The target was the expansin-like CBD domain of Expansin-A12 from Arabidopsis thaliana.

Target sequence: NFNMVMISNVGGGGSVRSVAVRGSKGKTWLQMTRNWGANWQSSGDLRGQRLSFKVTLTDSKTQTFLNVVPSSWWFGQTFSS

Starting minibinder sequence: MSLKEKFEKIAKLFEEFVRKADRRAKEKGYDGEILMQVFPNGKIVSNSTSKEFFEDEELRKLLEEFKKKVREVLS

Modelled complex:
Amino acid sequence: NFNMVMISNVGGGGSVRSVAVRGSKGKTWLQMTRNWGANWQSSGDLRGQRLSFKVTLTDSKTQTFLNVVPSSWWFGQTFSS
Amino acid sequence: MSLKEKFEKIAKLFEEFVRKADRRAKEKGYDGEILMQVFPNGKIVSNSTSKEFFEDEELRKLLEEFKKKVREVLS
Repeated sequence: NFNMVMISNVGGGGSVRSVAVRGSKGKTWLQMTRNWGANWQSSGDLRGQRLSFKVTLTDSKTQTFLNVVPSSWWFGQTFSS
Repeated sequence: MSLKEKFEKIAKLFEEFVRKADRRAKEKGYDGEILMQVFPNGKIVSNSTSKEFFEDEELRKLLEEFKKKVREVLS
């Protein structure tokens, strides 16, 4: 899983406690695992799906990033790079 | 450099970016979350809960500097 996701609060007093991801084809939020620092990873194969993220802060507030990553995000496929 | 080593370097670049962005944001009274997804081909997706992070000139400059450094690591 080579999808690098970095999330942080900026300007506020809260820190990121947990992050969940959901693919556009599914309806279930998958809890992500913190790798190191602000980096998070998912155990699921979400290639070919738009991605949404749900971020829970240390003050228990929740912020949602709906469909913010396009379905073409996965690498090694169609890009001429 | 391995892909893992590249990602570790990028994580440190993100921490540096966050420190600078946090200082500016606190100065201006902004408060929000920033999310970045980095792909090995150099594509970067950035989003925030606060429009100020993309409207403020200094924050935009910091973001573009970060993106440039990330692309250099992945090139």

All structures and binding outcomes described here came from a prediction model, and none was measured.

Mutant 1 changed the binder's Asp22 to Glu and Asn41 to Gly, and came out behind the starting design in the prediction. Asp22, in the first helix, had hydrogen-bonded to the backbone of target Gly11. The longer Glu lay against target Val10 instead, and binder Asp31 lost its bond to target Asn9. Loop residue Asn41 had only grazed target Phe79, so the disturbance around position 22 seemed the likelier cause.

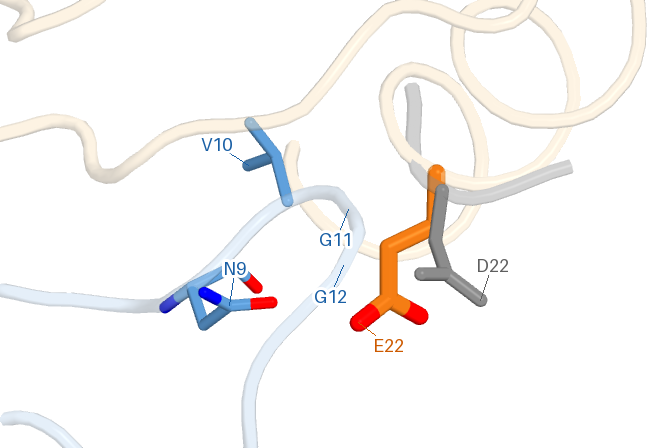
Asp22 to Glu near target Asn9, Val10 and Gly11, with the old side chain gray, the new one orange and target residues blue. In every panel, a dashed line is a polar contact in that particular model; some don't hold up in repeat predictions, and the text doesn't count them.

Mutant 2 combined Gly32 to Leu, Leu35 to Phe, Val38 to Ile and Phe39 to Leu in the binder's first strand, and ranked about level with the start. Leu32 added packing on target Val10, Phe35 reached target Val68 and Val69, and Ile38 met target Phe2, Met4 and Met6. Leu39, however, gave up the contact with target Trp73. Backbone pairing persisted, and the side-chain gains and losses may have cancelled.

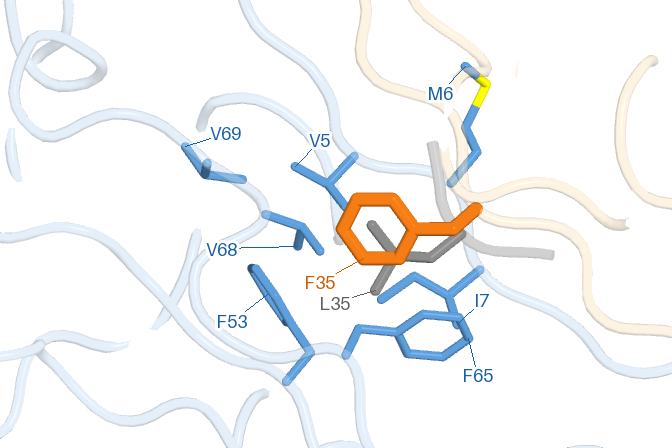
Leu35 to Phe among target Val5, Ile7, Phe53 and Phe65.

Mutant 3, Phe14 to Met in the binder's first helix, was expected to hurt slightly. The ring had covered target Met6, Ile7, Ser8 and Ala38, whereas Met reached Met4 and Met6. A broad aromatic side chain probably fitted this patch better than a thin, flexible one. The start remained the running best.

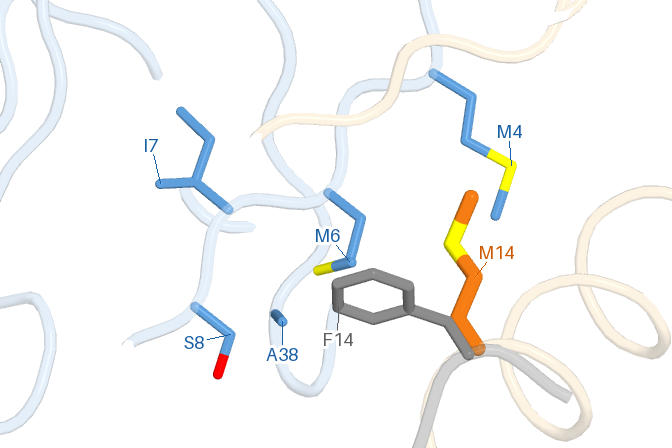
Phe14 to Met beside target Met4, Met6, Ile7, Ser8 and Ala38.

Mutant 4 changed Glu33 to Thr in the binder's first strand and ranked slightly higher, becoming the running best. Both residues hydrogen-bonded to target Asn9, but the packing moved from target Leu57 to Phe65. Thr suits strands, and it may also have helped by keeping the bond without placing a charge beside hydrophobic residues.

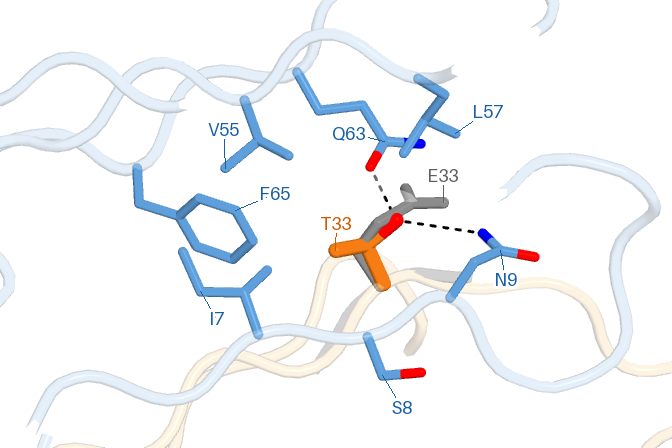
Glu33 to Thr with target Asn9, Leu57 and Phe65.

For mutant 5, Gln37 to Val and Thr49 to Ser, the predicted effect was positive, and both mutations were kept. In the binder's first strand, Gln37 had rested on target Phe53, and Val extended this to target Val5 and Val69. In a loop, Ser49 retained target Gln63 but let go of Phe65. Matching a nonpolar strand residue to a nonpolar patch was a plausible source of the gain, though neither mutation was tested alone.

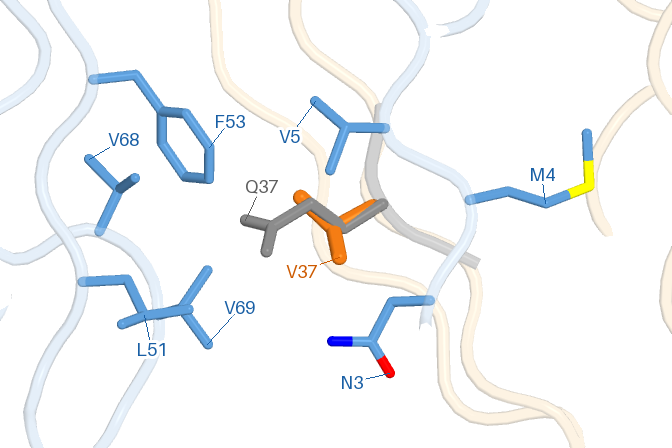
Gln37 to Val facing target Val5, Phe53 and Val69.

Mutant 6 carried Phe7 to Ile, Phe14 to Ile, Thr33 to Asn and Phe66 to Tyr, and ranked far lower than the running best. Of the target patch under the Phe14 ring, Ile14 held only Met6. Ile7 added target Trp36, Asn33 kept the bond to target Asn9, and Tyr66, in the third helix, lost a faint contact with target Met6. The shrunken footprint at position 14 echoed mutant 3, but the drop could not be assigned to one mutation.

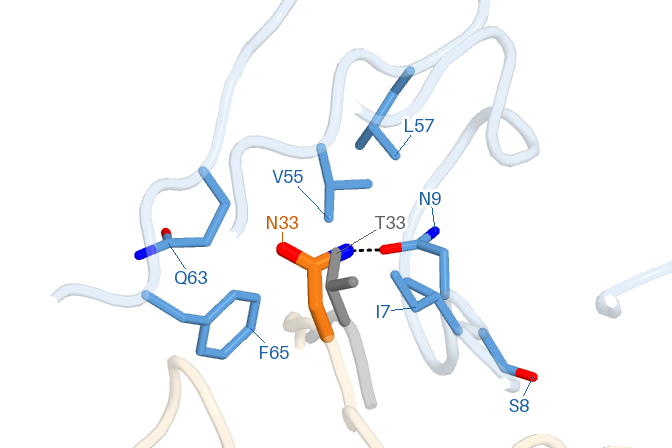
Thr33 to Asn near target Asn9, Gln63 and Phe65.

Mutant 7, Asp22 to His with Leu35 to Met, came out far behind in the prediction. His22 bonded to the backbone of target Val10 in place of Gly11, while binder Lys26 left target Gly11 and binder Asp31 lost its bonds to target Asn9 and Gly13. Met35 kept Leu's target partners and added Val68. As in mutant 1, replacing Asp22 coincided with a disrupted hold on this target loop, suggesting that the short carboxylate mattered.

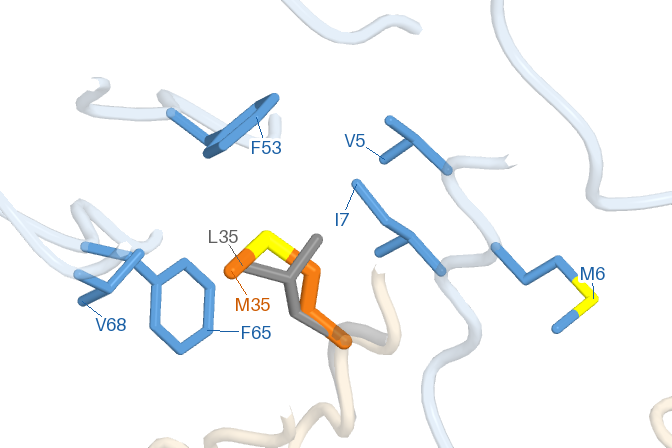
Leu35 to Met against target Ile7, Phe53, Phe65 and Val68.

Mutant 8 changed Asn41 to Thr in a binder loop, and the predicted effect was neutral. Asn had no stable partner in the running best, while Thr touched target Gln77 and Phe79. Elsewhere, binder Asp31 traded its bonds to target Asn9 and Gly13 for one to Gly12. The added loop contact brought no net benefit and was not kept.

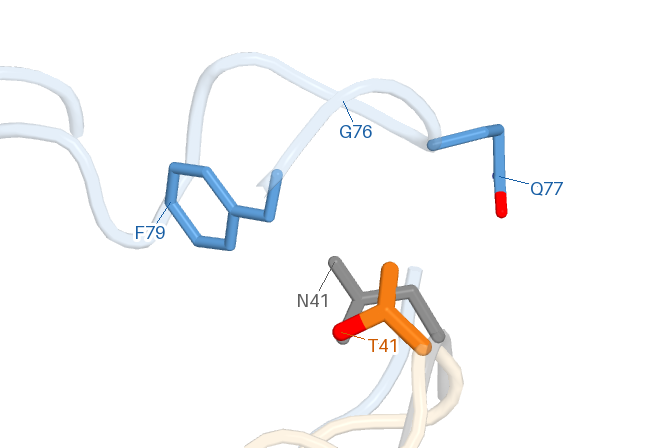
Asn41 to Thr beside target Gly76, Gln77 and Phe79.

Mutant 9, Lys26 to Leu in the binder's first helix, left the ranking essentially unchanged. Either side chain lay against target Gly11, which suggested that this contact needed only a stretch of hydrocarbon and did not depend on the charge.

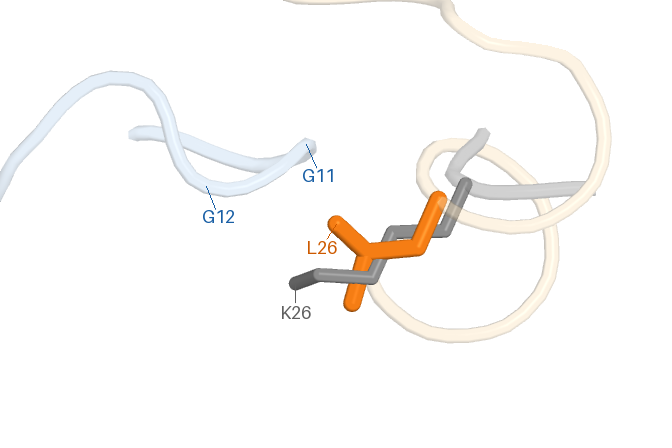
Lys26 to Leu next to target Gly11 and Gly12.

Mutant 10 paired Phe7 to Val with Val45 to Glu and was expected neither to help nor to hurt. In the binder's first helix, Val7 still met target Met4 and also reached Trp36. In the second strand, Glu45 gave up packing on target Val69 and only skimmed Val68 and Pro70. Both positions appeared tolerant, unless opposite effects had masked each other.

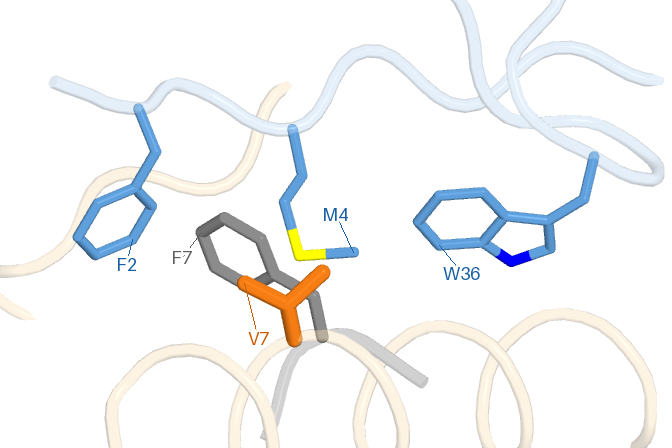
Phe7 to Val with target Phe2, Met4 and Trp36.

Mutant 11, Thr33 to Leu and Asn41 to Gly, ranked alongside the running best, which remained mutant 5. Leu33 could not form Thr's side-chain bond to target Asn9, but it spread over target Asn9, Val55, Leu57, Gln63 and Phe65. The wider packing may have repaid the lost bond. Gly41 merely brushed target Gly76.

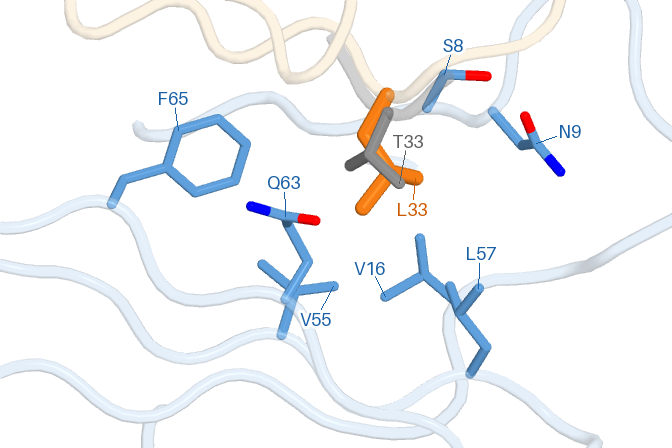
Thr33 to Leu among target Asn9, Val55, Leu57, Gln63 and Phe65.

Mutant 12 changed Gly32 to Met and Asn47 to Arg, came out slightly ahead in the prediction, and became the running best. Met32 preserved the backbone pairing with target Val10 and laid a side chain on it, while binder Phe53 lost contact with that residue. Arg47, in the second strand, sat on target Phe65 and Val68 as Asn had. The packing by Met32 might have contributed, although Leu32 had made a similar contact in mutant 2 without a net gain.

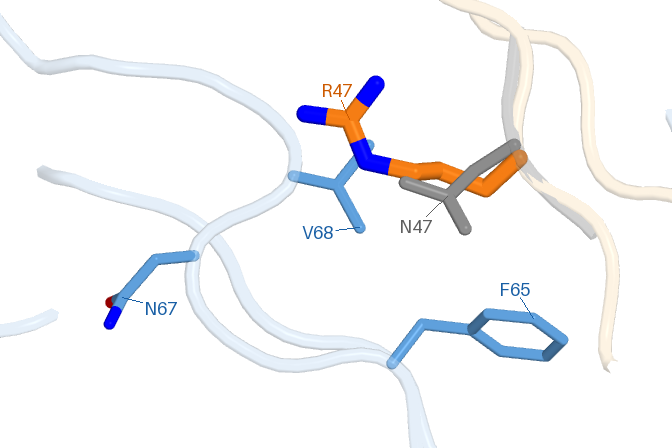
Asn47 to Arg near target Phe65, Asn67 and Val68.

Mutant 13 brought together Lys4 to Leu, Ile10 to Val, Ala11 to Gly and Val45 to Ile. It ranked slightly higher, and all four were carried forward. In the binder's first helix, position 4 had no lasting target contact before or after, position 10 stayed on target Met4 and Met6, and position 11 remained marginal. Ile45 touched the target more lightly than Val, which had leaned on target Val68 and Trp73. The contacts did not explain the gain.

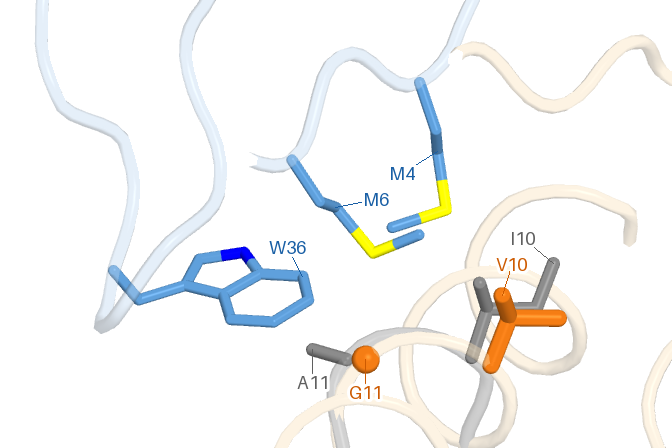
Binder Ile10 to Val and Ala11 to Gly beside target Met4, Met6 and Trp36.

Mutant 14 made Thr33 to Leu alone, with no appreciable predicted effect. Thr had hydrogen-bonded to target Asn9 and contacted Val55, Gln63 and Phe65. Leu replaced the bonding with packing on Asn9 and added target Leu57. This supported the inference that a small polar residue and a larger nonpolar one served about equally here. Thr stayed.

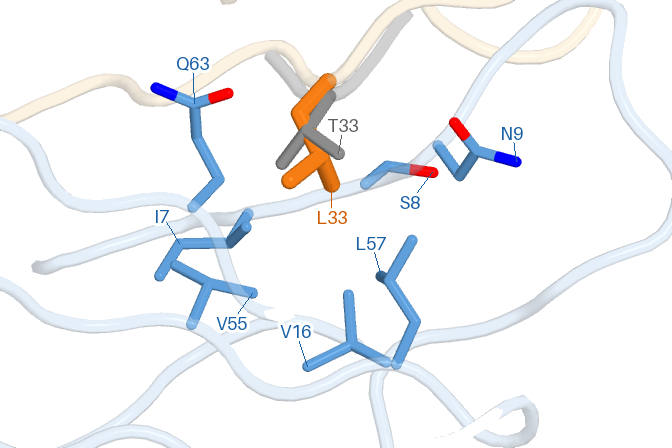
Thr33 to Leu with target Asn9, Val55, Leu57 and Gln63.

Mutant 15, Glu8 to Lys and Lys43 to Phe, came out even with the running best. On the binder's first helix, Lys8 settled against target Trp36, which Glu had only grazed. On the second strand, Phe43 found target Gln77 where Lys had had no regular partner. Binder Val37 and Phe39 both lost target Val69, perhaps offsetting these peripheral gains.

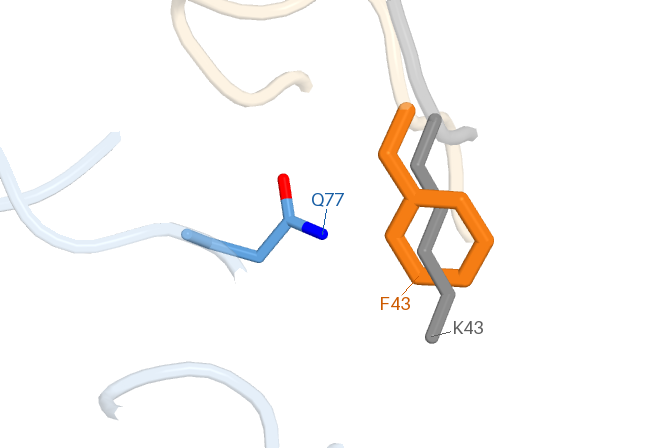
Lys43 to Phe next to target Gln77.

For mutant 16, Asp31 to Glu and Thr33 to Glu, the predicted effect was negative. In the binder's loop, Glu31 lay on target Gly11 and Gly12 without Asp's bond to Asn9. Glu33 kept a side-chain bond to target Asn9 but lost the one from its backbone, and it returned a charge to the neighborhood of target Leu57 and Phe65. A cost at position 33 would agree with mutant 4, where Thr alone had edged out Glu.

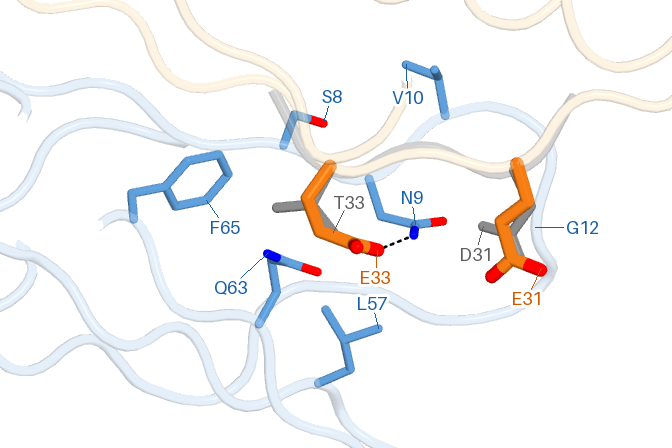
Thr33 to Glu and Asp31 to Glu near target Asn9, Gly12, Leu57 and Phe65.

Mutant 17 combined Asp31 to Glu with Met36 to Ile and ranked about the same as the running best. Here Glu31 kept the bond to target Asn9 and formed a salt bridge with target Lys61, but also approached the like-charged target Asp59. Ile36 maintained the strand's backbone pairing with target Met6 and added packing on it. Since Glu31 was tolerated in this setting, Glu33 looked the likelier liability in mutant 16.

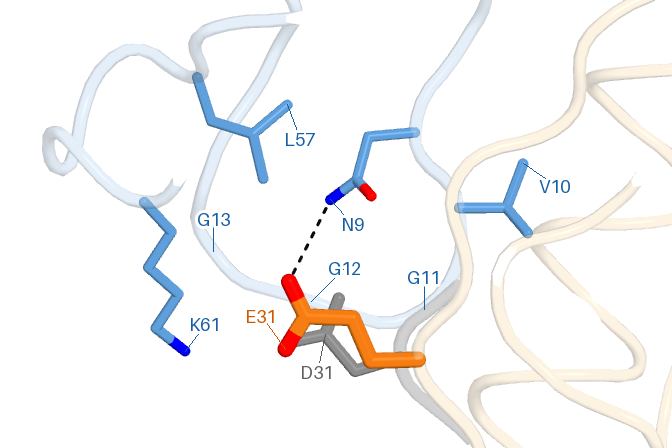
Asp31 to Glu with target Asn9, Gly11, Gly12 and Lys61.

Mutant 18 carried Phe14 to Met, Pro40 to Gln, Ile45 to Leu and Phe66 to Ile, and ranked lower. Met14 made only glancing contact with target Met6 and Asn39, giving up the patch the ring had covered. Gln40 stayed on target Phe2, Leu45 packed against target Val69, and Ile66 lost a light touch on target Met6. Removing Phe14 was again a reasonable suspect, though the other mutations may have shared the cost.

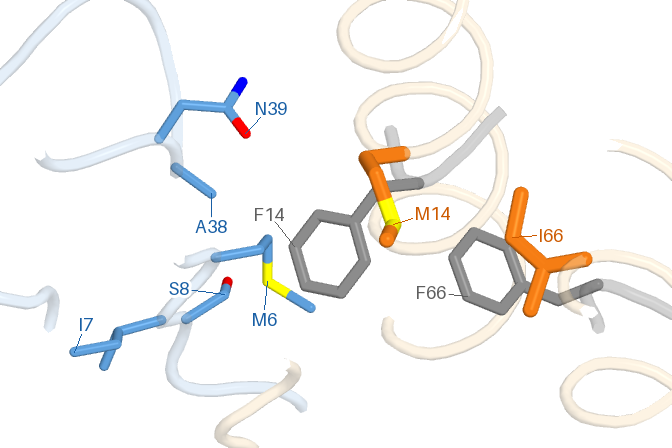
Phe14 to Met and Phe66 to Ile near target Met6, Ile7, Ser8, Ala38 and Asn39.

The overall best was mutant 13, which ranked far higher than the start and had a moderately confident predicted interface. It had accumulated Lys4 to Leu, Ile10 to Val, Ala11 to Gly, Gly32 to Met, Glu33 to Thr, Gln37 to Val, Val45 to Ile, Asn47 to Arg and Thr49 to Ser.

Final sequence: MSLLEKFEKVGKLFEEFVRKADRRAKEKGYDMTILMVVFPNGKIISRSSSKEFFEDEELRKLLEEFKKKVREVLS

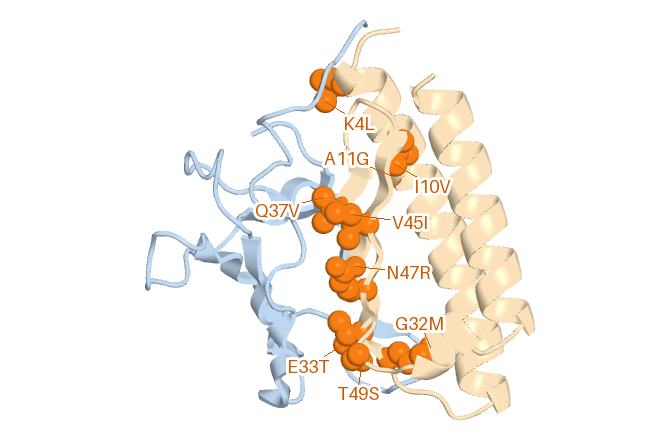
The whole final complex, with the target pale blue, the binder pale orange and side chains that differ from the start as orange spheres.

The predictions favored a binder whose strand from position 32 to 38 paired its backbone with target Val10, Ser8, Met6 and Met4. Along that strand they favored Thr or Leu over Glu at 33, beside target Asn9 and Phe65. Nonpolar side chains covered the adjoining surface, with Leu35 on target Ile7, Phe53 and Phe65, Val37 on target Val69, and Phe39 on target Trp73. Val37 and Met32 each arrived in an improved mutant, though alongside another mutation.

On the binder's first helix, the predictions favored aromatic Phe14 over target Met6, Ile7, Ser8 and Ala38, and short, acidic Asp22 bonded to the backbone of target Gly11. Nonpolar residues at binder positions 7 and 10 covered target Met4, and an acidic residue at loop position 31 bonded to target Asn9. The changes to avoid were Glu at 33 and the replacement of Phe14 or Asp22. Every mutant lacking either residue ranked lower, although only Phe14 was replaced on its own. Extra peripheral contacts from binder positions 8, 41 and 43 brought no predicted advantage.